# A nanobody against RaiA, mutation by mutation

A phenylalanine lies exposed on a strand of RaiA, a bacterial ribosome-associated translation inhibitor. Its ring marks one side of a site that runs across neighboring strands and a turn to a helix and the tail. The binder studied here is a nanobody. Every structure and verdict below is computed, and none has been measured.

Target sequence: MEKRITFKGMDHSVSIENFINDKLAKIEKLLLKEKGPIFFDIVMNMEHSSKLSDVEIRINGPHFSLVAHDQEREMYSAIEKTIDKMAKEITKMKDKRRDEERNGDSYKSA

Starting nanobody: QVQLVESGGGLVQVGGSLRLSCVVSGSIFSLANVGWYRQAPGKRREMVADIYTAGYTYYAGSVKGRFTISRDNAKKTSYLQMNNVKPEDTGVYYCRLVRFTSYWGQGTQVTVSS

Co-folded model of the target and the binder:
């Protein structure tokens, strides 16, 4: 799985990068059965006027597209909330696929 | 509830150009990757081009440098610009949306004549 991590409105932080990579490892485990290649795009933005930390995570593969974002006053909290939202999106995807399999539909492309 | 309508197919001369459009109903468009696939008679449906929500594009080797995929989220439309077309580009072209599962259009015929 390939990752792109972007810092906006802030300097690069090894501590933040290590923290989000640790949290993303749990997300990667939830996606182990997915066909690759899988791409992670993470944008961390510090809004100077509002002083809010904004995190967006996009995860894309041949058979899915997932996006989650959140804002918090603290970057570590924004990351945690966005990771939790992404885990919920993965659950929604698995539930939708299960429902379509019950109805005889195929979620995979040819 | 989600509908995809391809258009722009037809007859085109070898070496010519054609632009396909895929118009999507519903707000799901901005959350989904878009793909263009094609199927010639007696062959399997094959990927032609993909454009992800993050903006990355991918092309089959047989069309790289000749075809360009794009998307306009405001119009909920994807385009496939086909340049320098070849006889082997003949087939039914399908638009695909991918979010949790896939949604397919009914296809548009492209015929390349010599």
């Amino acid at each position: 799985m390939e990752k792109r991590i972007t810092f906006k409105g802030m300097d690069h932080s090894v501590s933040i990068e290590n923290f989000i990579n640790d949290k993303l490892a749990k997300i990667e485990k939830l996606l182990l059965k997915e066909k690759g290649p899988i791409f992670f795009d993470i944008v961390m933005n510090m809004e100077h006027s509002s002083k809010l930390s904004d995190v967006e995570i996009r995860i894309n593969g041949p058979h899915f597209s997932l996006v989650a974002h959140d804002q918090e006053r603290e970057m570590y909290s924004a990351i945690e909330k966005t990771i939790d939202k992404m885990a919920k999106e993965i659950t929604k995807m698995k539930d939708k696929r299960r429902d379509e399999e019950r109805n005889g539909d195929s979620y995979k492309s040819a | 509830q989600v509908q995809l309508v391809e258009s722009g197919g037809g007859l085109v001369q070898v070496g010519g150009s054609l632009r396909l459009s895929c118009v999507v109903s519903g707000s799901i468009f901005s959350l989904a990757n878009v793909g263009w696939y094609r199927q010639a008679p007696g062959k399997r449906r094959e990927m032609v081009a993909d454009i992800y929500t993050a903006g990355y594009t991918y092309y089959a080797g047989s069309v790289k440098g000749r075809f360009t995929i794009s998307r306009d989220n405001a119009k909920k439309t994807s385009y496939l610009q086909m340049n320098n077309v070849k006889p082997e580009d003949t087939g039914v072209y399908y638009c695909r949306l991918v979010r949790f599962t896939s949604y397919w259009g009914q296809g548009t015929q492209v015929t390349v004549s010599s």

Numbering is sequential along each chain, with no antibody scheme. Initially, the binder's CDR2 loop covers that ring, target Phe39, while CDR1 meets target Asn60 and Ser65, and CDR3 reaches the helix. Each step mutates the running best and is compared with it.

## Leucine 31 to glycine, asparagine 33 to isoleucine, tyrosine 52 to histidine, threonine 101 to asparagine

These mutations together are predicted to be very damaging, and no reliable pose emerges. Beforehand, the binder hydrogen-bonds to target Ser65 through the Leu31 backbone, to Asn60 through Asn33 and to Glu100 through Thr101, while its Tyr52 rests on target Phe39 and Asn60. With all three loops altered, no single mutation can be blamed.

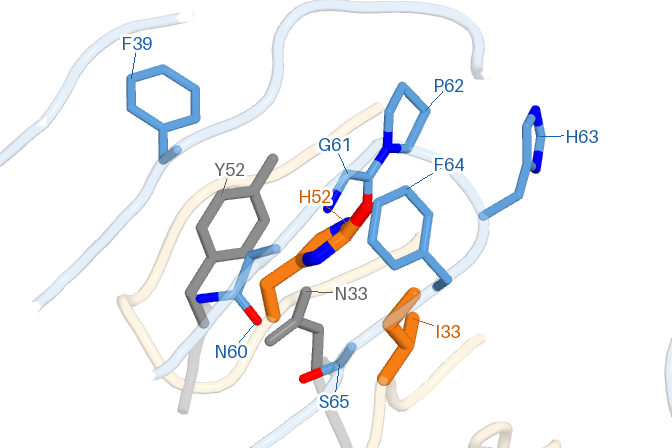
Asparagine 33 to isoleucine and tyrosine 52 to histidine near target Phe39 and Asn60, with old side chains gray, new ones orange and target residues blue. Here and below, any dashes link polar atoms that lie close in one sampled model; the text counts only contacts that most of the models share.

## Asparagine 33 to threonine

Computed binding goes down sharply with threonine alone at binder position 33, and the placement becomes uncertain. Asparagine hydrogen-bonds to target Asn60. Threonine is also polar, but it is shorter and branches near the backbone, so it probably cannot reproduce the amide's geometry.

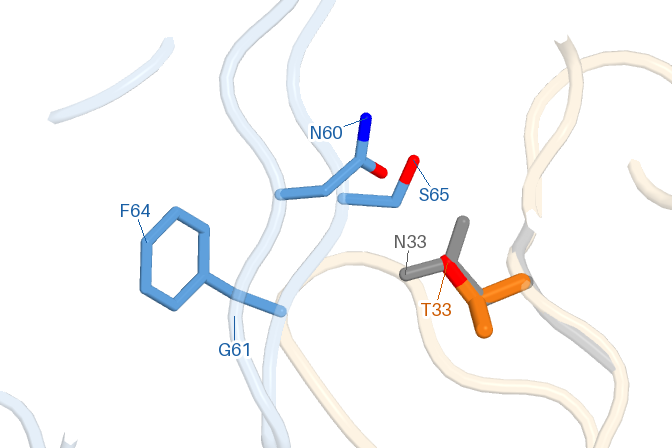
Asparagine 33 to threonine, overlaid on the earlier pose, near target Asn60 and Phe64.

## Tyrosine 56 to arginine

Arginine at binder position 56 is predicted to stabilize the complex, and this design becomes the running best. Tyrosine touches and hydrogen-bonds to target Arg4 and Asp41. Arginine forms a salt bridge with Asp41 and lies against Phe39, while binder Thr53 settles onto target Arg58. These gains apparently outweigh the like charge of nearby target Arg4.

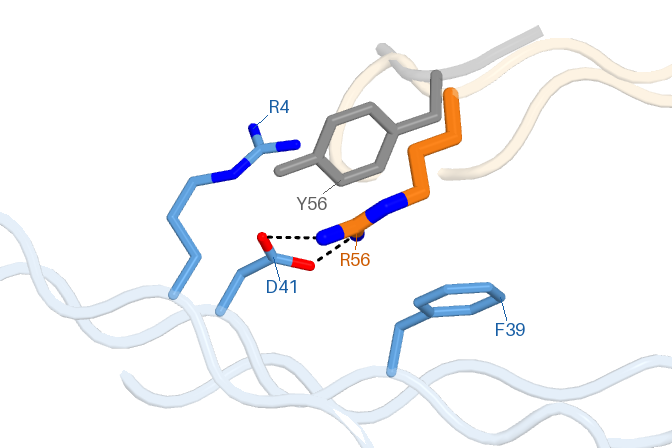
Tyrosine 56 to arginine among target Arg4, Phe39 and Asp41.

## Tyrosine 58 to arginine

Arginine at binder position 58 is predicted to be harmless but no improvement, so it is not kept. The tyrosine's contact with target Phe39 gives way to a glancing touch on Pro37, and binder Tyr52 gains contact with target Gly61. The lost packing seems minor or compensated.

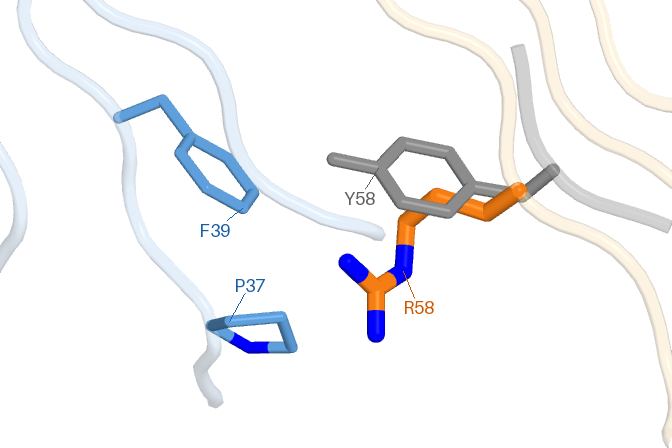
Tyrosine 58 to arginine beside target Pro37 and Phe39.

## Tyrosine 52 to aspartate, threonine 101 to alanine

This pair is computed to be strongly unfavorable, yielding no dependable model. Aspartate puts a short, charged group where binder Tyr52 covers target Phe39 and Asn60. Alanine removes the hydroxyl that bonds to target Glu100, along with bulk facing Arg97 and Tyr107. Either loss could matter.

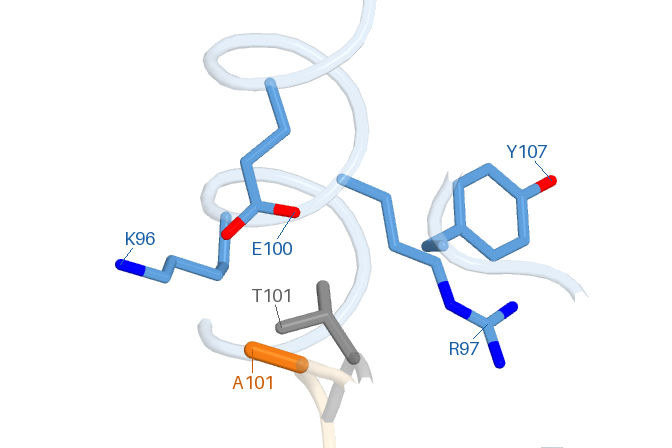
Threonine 101 to alanine, overlaid on the earlier pose, near target Arg97, Glu100 and Tyr107.

## Alanine 32 to glutamate, tyrosine 52 to valine

Together these mutations are predicted to destabilize the complex severely, leaving its arrangement unresolved. Binder Ala32 only grazes target Ser65, and a long acidic side chain may not fit there. Valine, though hydrophobic, may be too short to replace the tyrosine ring on target Phe39.

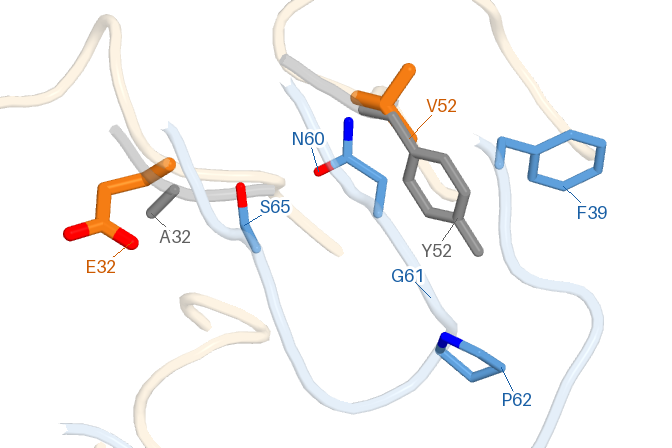
Alanine 32 to glutamate and tyrosine 52 to valine, overlaid on the earlier pose, near target Phe39 and Ser65.

## Tyrosine 52 to glutamate, arginine 96 to leucine

Computed binding falls steeply with this combination, which has no credible pose. Binder Arg96 hydrogen-bonds to target His63 and the Pro62 backbone, and touches Ser109. Leucine's side chain can make no such bonds. Glutamate also removes the ring facing target Phe39, so the cause remains ambiguous.

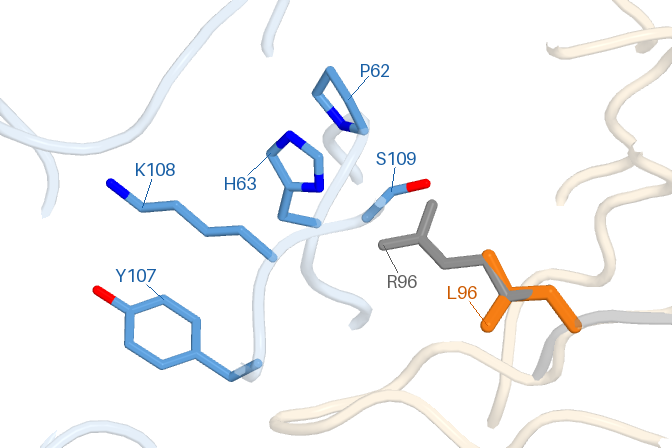
Arginine 96 to leucine, overlaid on the earlier pose, near target Pro62, His63 and Ser109.

## Threonine 53 to serine, alanine 54 to serine, arginine 99 to glutamine, serine 102 to alanine

This set is predicted to be tolerated, without a gain, and the running best stands. Binder Ser53 keeps hydrogen bonds to target Arg58 and Asn60 and adds Ser65, while binder Leu31 reaches target Val67. Binder Gln99 retains backbone pairing with target Ser65 but loses the salt bridge to Glu89.

Binder positions 54 and 102 loosen from target Asp41 and Tyr107, respectively. Binder Asn33 loses its bond to target Asn60, and binder Tyr52 leaves target Phe39. Gains and losses may cancel.

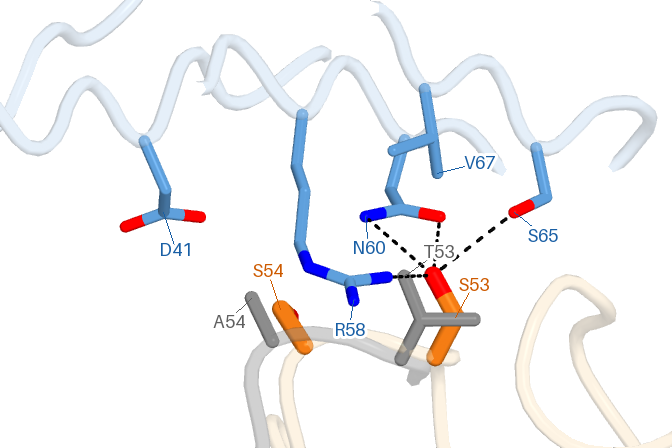
Threonine 53 to serine and alanine 54 to serine near target Asp41, Arg58, Asn60 and Ser65.

## Arginine 56 to valine, arginine 96 to lysine

Computed binding holds level with this pair, which is set aside. Binder Val56 still touches target Phe39, shedding both the Asp41 salt bridge and the like charge near Arg4. Binder Lys96 keeps the bond to the target Pro62 backbone but loses His63 and Ser109.

New contacts may compensate: binder Tyr52 touches target Gly61 and bonds to the Pro37 backbone, and binder Ala54 meets target Phe39 as binder Tyr58 leaves it.

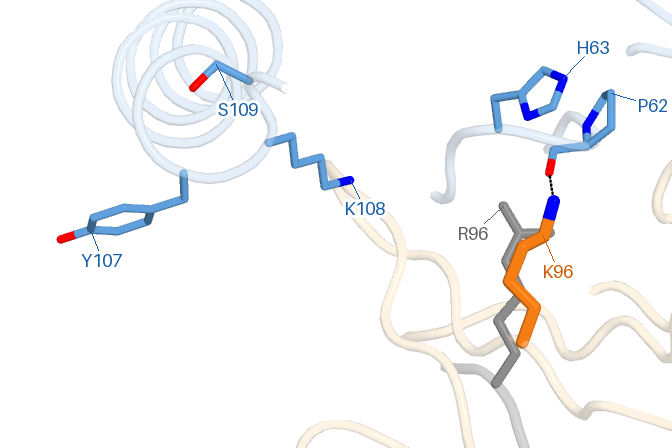
Arginine 96 to lysine near target Pro62, His63 and Ser109.

## Phenylalanine 100 to leucine

Leucine at binder position 100 is predicted to be very harmful. Phenylalanine sits between target Leu66 on a strand and Lys92, Met93 and Lys96 on the helix. Leucine keeps those helix contacts but loses Leu66 and the backbone hydrogen bond to target Arg97. Binder Thr53 also loses its packing against target Arg58. Hydrophobicity alone seems insufficient, since spanning this gap probably takes a ring's reach.

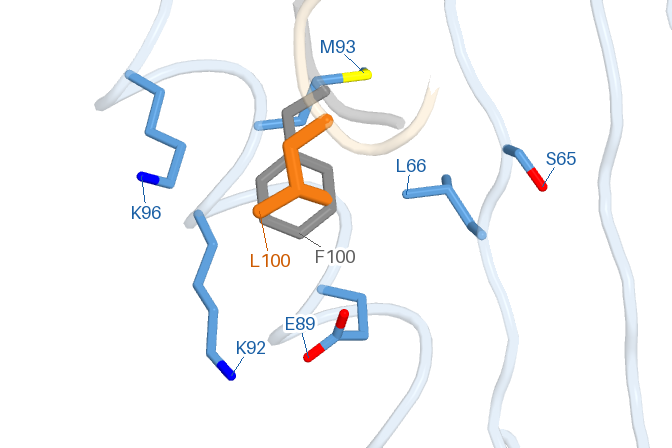
Phenylalanine 100 to leucine among target Leu66, Lys92, Met93 and Lys96.

## Asparagine 33 to glutamate, valine 98 to proline

These mutations are predicted to be highly damaging, and the binder finds no convincing position. In the running best, binder Asn33 hydrogen-bonds to target Asn60 and the backbone of Gly61 and Phe64. Glutamate lacks the amide's donor group. Proline replaces a valine lying against target His63 and Phe64, and might distort the adjacent backbone pairing with Ser65.

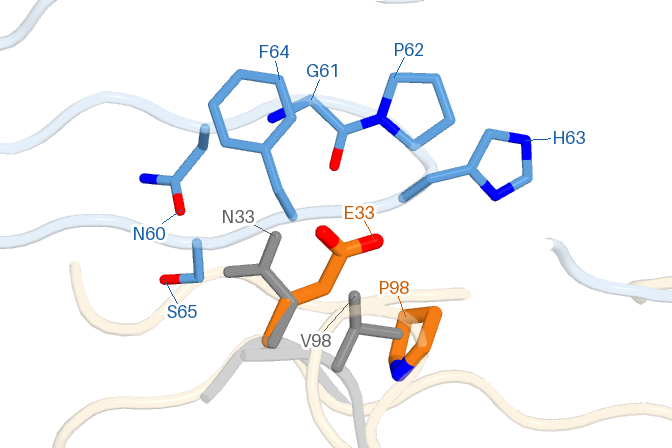
Asparagine 33 to glutamate and valine 98 to proline, overlaid on the earlier pose, near target Asn60, His63 and Phe64.

## Leucine 31 to isoleucine, threonine 53 to serine

This pair is computed to be favorable and joins Arg56 in the running best. Binder Ile31 preserves the backbone bond to target Ser65 and adds nonpolar contact with Val67. Binder Ser53 gives up packing on target Arg58 but hydrogen-bonds to Ser65 as well as Arg58 and Asn60. Both residues gain something, and neither can be credited separately.

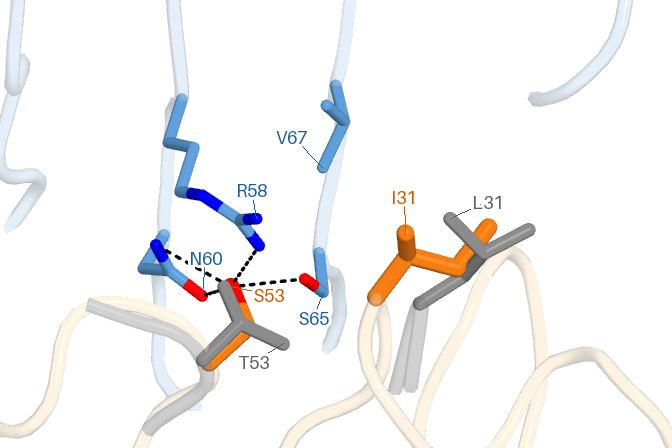
Leucine 31 to isoleucine and threonine 53 to serine near target Arg58, Asn60, Ser65 and Val67.

## Alanine 32 to serine, tyrosine 58 to phenylalanine, phenylalanine 100 to tyrosine, threonine 101 to isoleucine

The combination is predicted to be advantageous, and all of it is carried forward. Binder Tyr100 retains the phenylalanine's contacts and adds packing and a hydrogen bond with target Glu89. Binder Ile101 trades the hydrogen bond to target Glu100 for packing that extends to Lys96, whose long carbon chain suits a hydrophobic neighbor.

Binder Ser32 still only brushes target Ser65, and binder Phe58 still touches target Phe39. The CDR3 mutations are therefore plausible sources of the gain, though neither is tested alone.

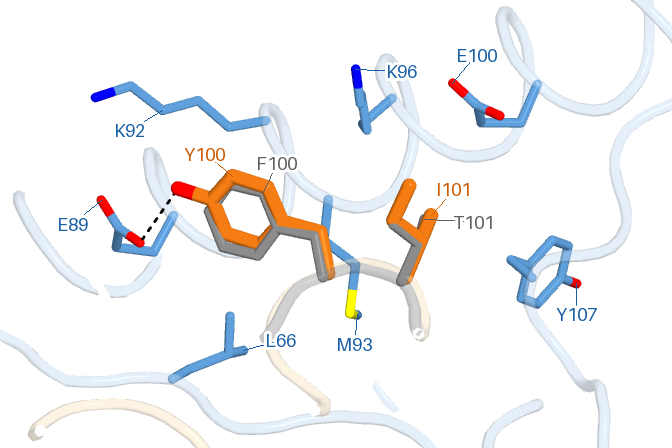
Phenylalanine 100 to tyrosine and threonine 101 to isoleucine near target Glu89, Lys96, Glu100 and Tyr107.

## Phenylalanine 58 to valine

Valine at binder position 58 is predicted to be tolerated, with no advantage, so phenylalanine stays. Contact with target Phe39 disappears, and nothing lasting replaces it. As arginine also suggests, this position seems to contribute little.

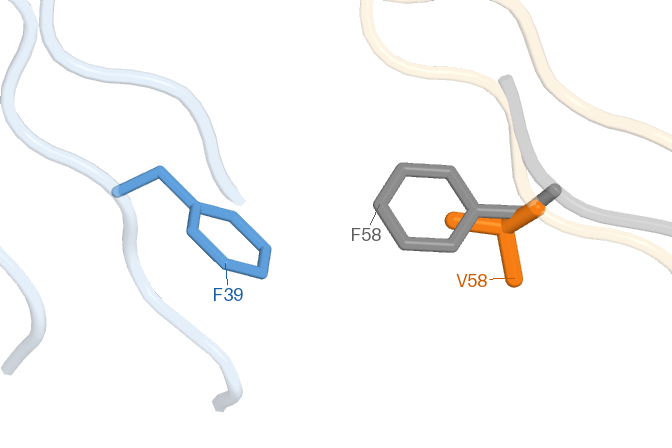
Phenylalanine 58 to valine beside target Phe39.

## Tyrosine 52 to isoleucine

Computed binding goes down when binder position 52 becomes isoleucine. Tyrosine covers target Phe39, Asn60 and Gly61, whereas isoleucine reaches only Asn60. This isolated mutation suggests that a broad, flat side chain suits the surface.

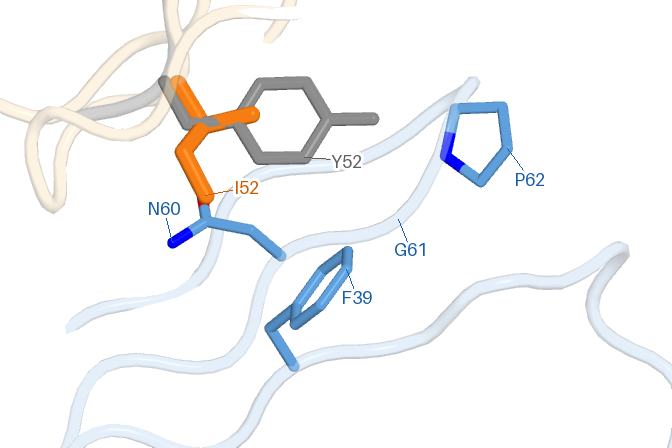
Tyrosine 52 to isoleucine near target Phe39, Asn60 and Gly61.

## Tyrosine 52 to tryptophan

Tryptophan at binder position 52 is computed to be neutral, and tyrosine is retained. The larger ring keeps target Phe39, Asn60 and Gly61 and adds Pro62, but binder Phe58 loses contact with target Phe39. An aromatic ring seems to serve here, with no net reward for extra size.

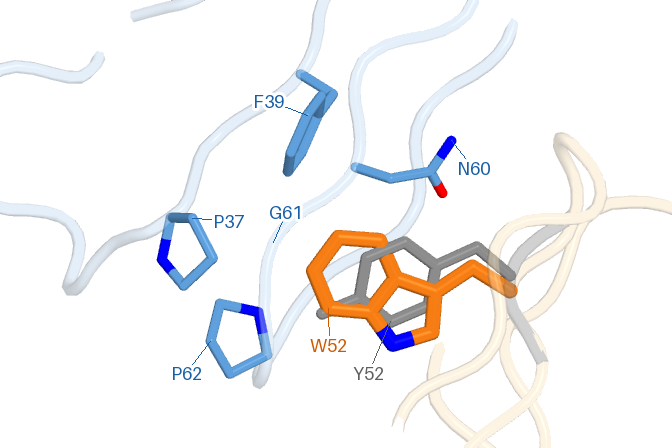
Tyrosine 52 to tryptophan near target Phe39, Asn60, Gly61 and Pro62.

## Isoleucine 31 to serine, phenylalanine 58 to tyrosine, isoleucine 101 to proline, serine 102 to glutamate

This set is predicted to destabilize the complex greatly, leaving no trustworthy pose. Serine removes the nonpolar group facing target Val67. Proline constrains CDR3 where isoleucine lies against target Lys96, Arg97, Glu100 and Tyr107, and glutamate adds charge at a position that skims that tyrosine. Binder Tyr58, present in earlier running bests, is the least likely culprit.

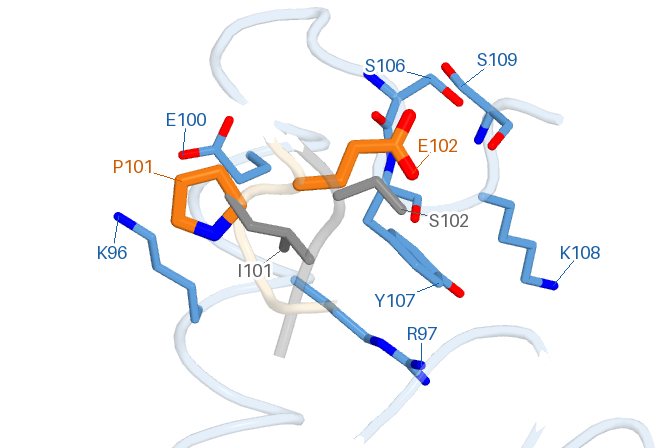
Isoleucine 101 to proline and serine 102 to glutamate, overlaid on the earlier pose, near target Arg97, Glu100 and Tyr107.

## The resulting design

The best design overall differs from the start by binder Ile31, Ser32, Ser53, Arg56, Phe58, Tyr100 and Ile101. Its predicted binding is far better, and its interface is modelled with confidence.

Final nanobody: QVQLVESGGGLVQVGGSLRLSCVVSGSIFSISNVGWYRQAPGKRREMVADIYSAGRTFYAGSVKGRFTISRDNAKKTSYLQMNNVKPEDTGVYYCRLVRYISYWGQGTQVTVSS

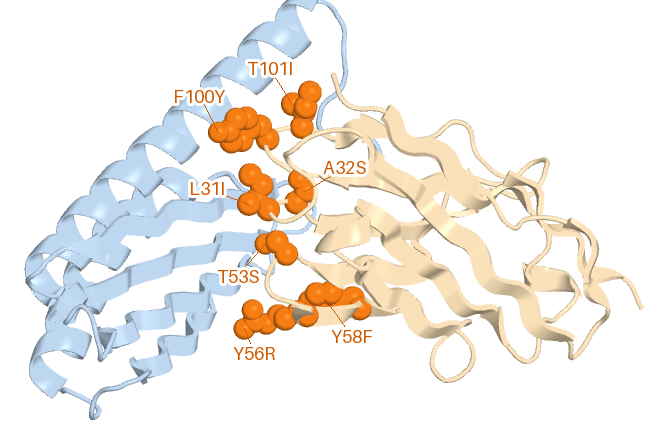
The whole final complex, with the target pale blue, the binder pale orange and side chains that differ from the start as orange spheres.

## What RaiA asks of a binder

The predictions favor aromatic residues at binder positions 100 and 52. The first bridges target Leu66 and the helix, where tyrosine can also bond to Glu89. The second covers target Phe39, Asn60 and Gly61, and can be tyrosine or tryptophan.

Between them, the models favor binder Asn33 bonding to the target backbone at Gly61 and Phe64, with the backbones of binder residues 31 and 99 engaging target Ser65. Binder Arg96 bonds to the turn at target Pro62, and lysine can substitute in at least one context. Arginine at binder position 56 suits target Asp41, though it is not indispensable.

As parts of combinations, the predictions also favor isoleucine at binder positions 31 and 101 for packing, and serine at 53 for hydrogen bonding. Binder position 58 is permissive. They argue against aliphatic replacements for either key ring and against threonine at 33. Prolines in CDR3 and new acidic residues at the interface also warrant caution, although these appear only alongside other mutations.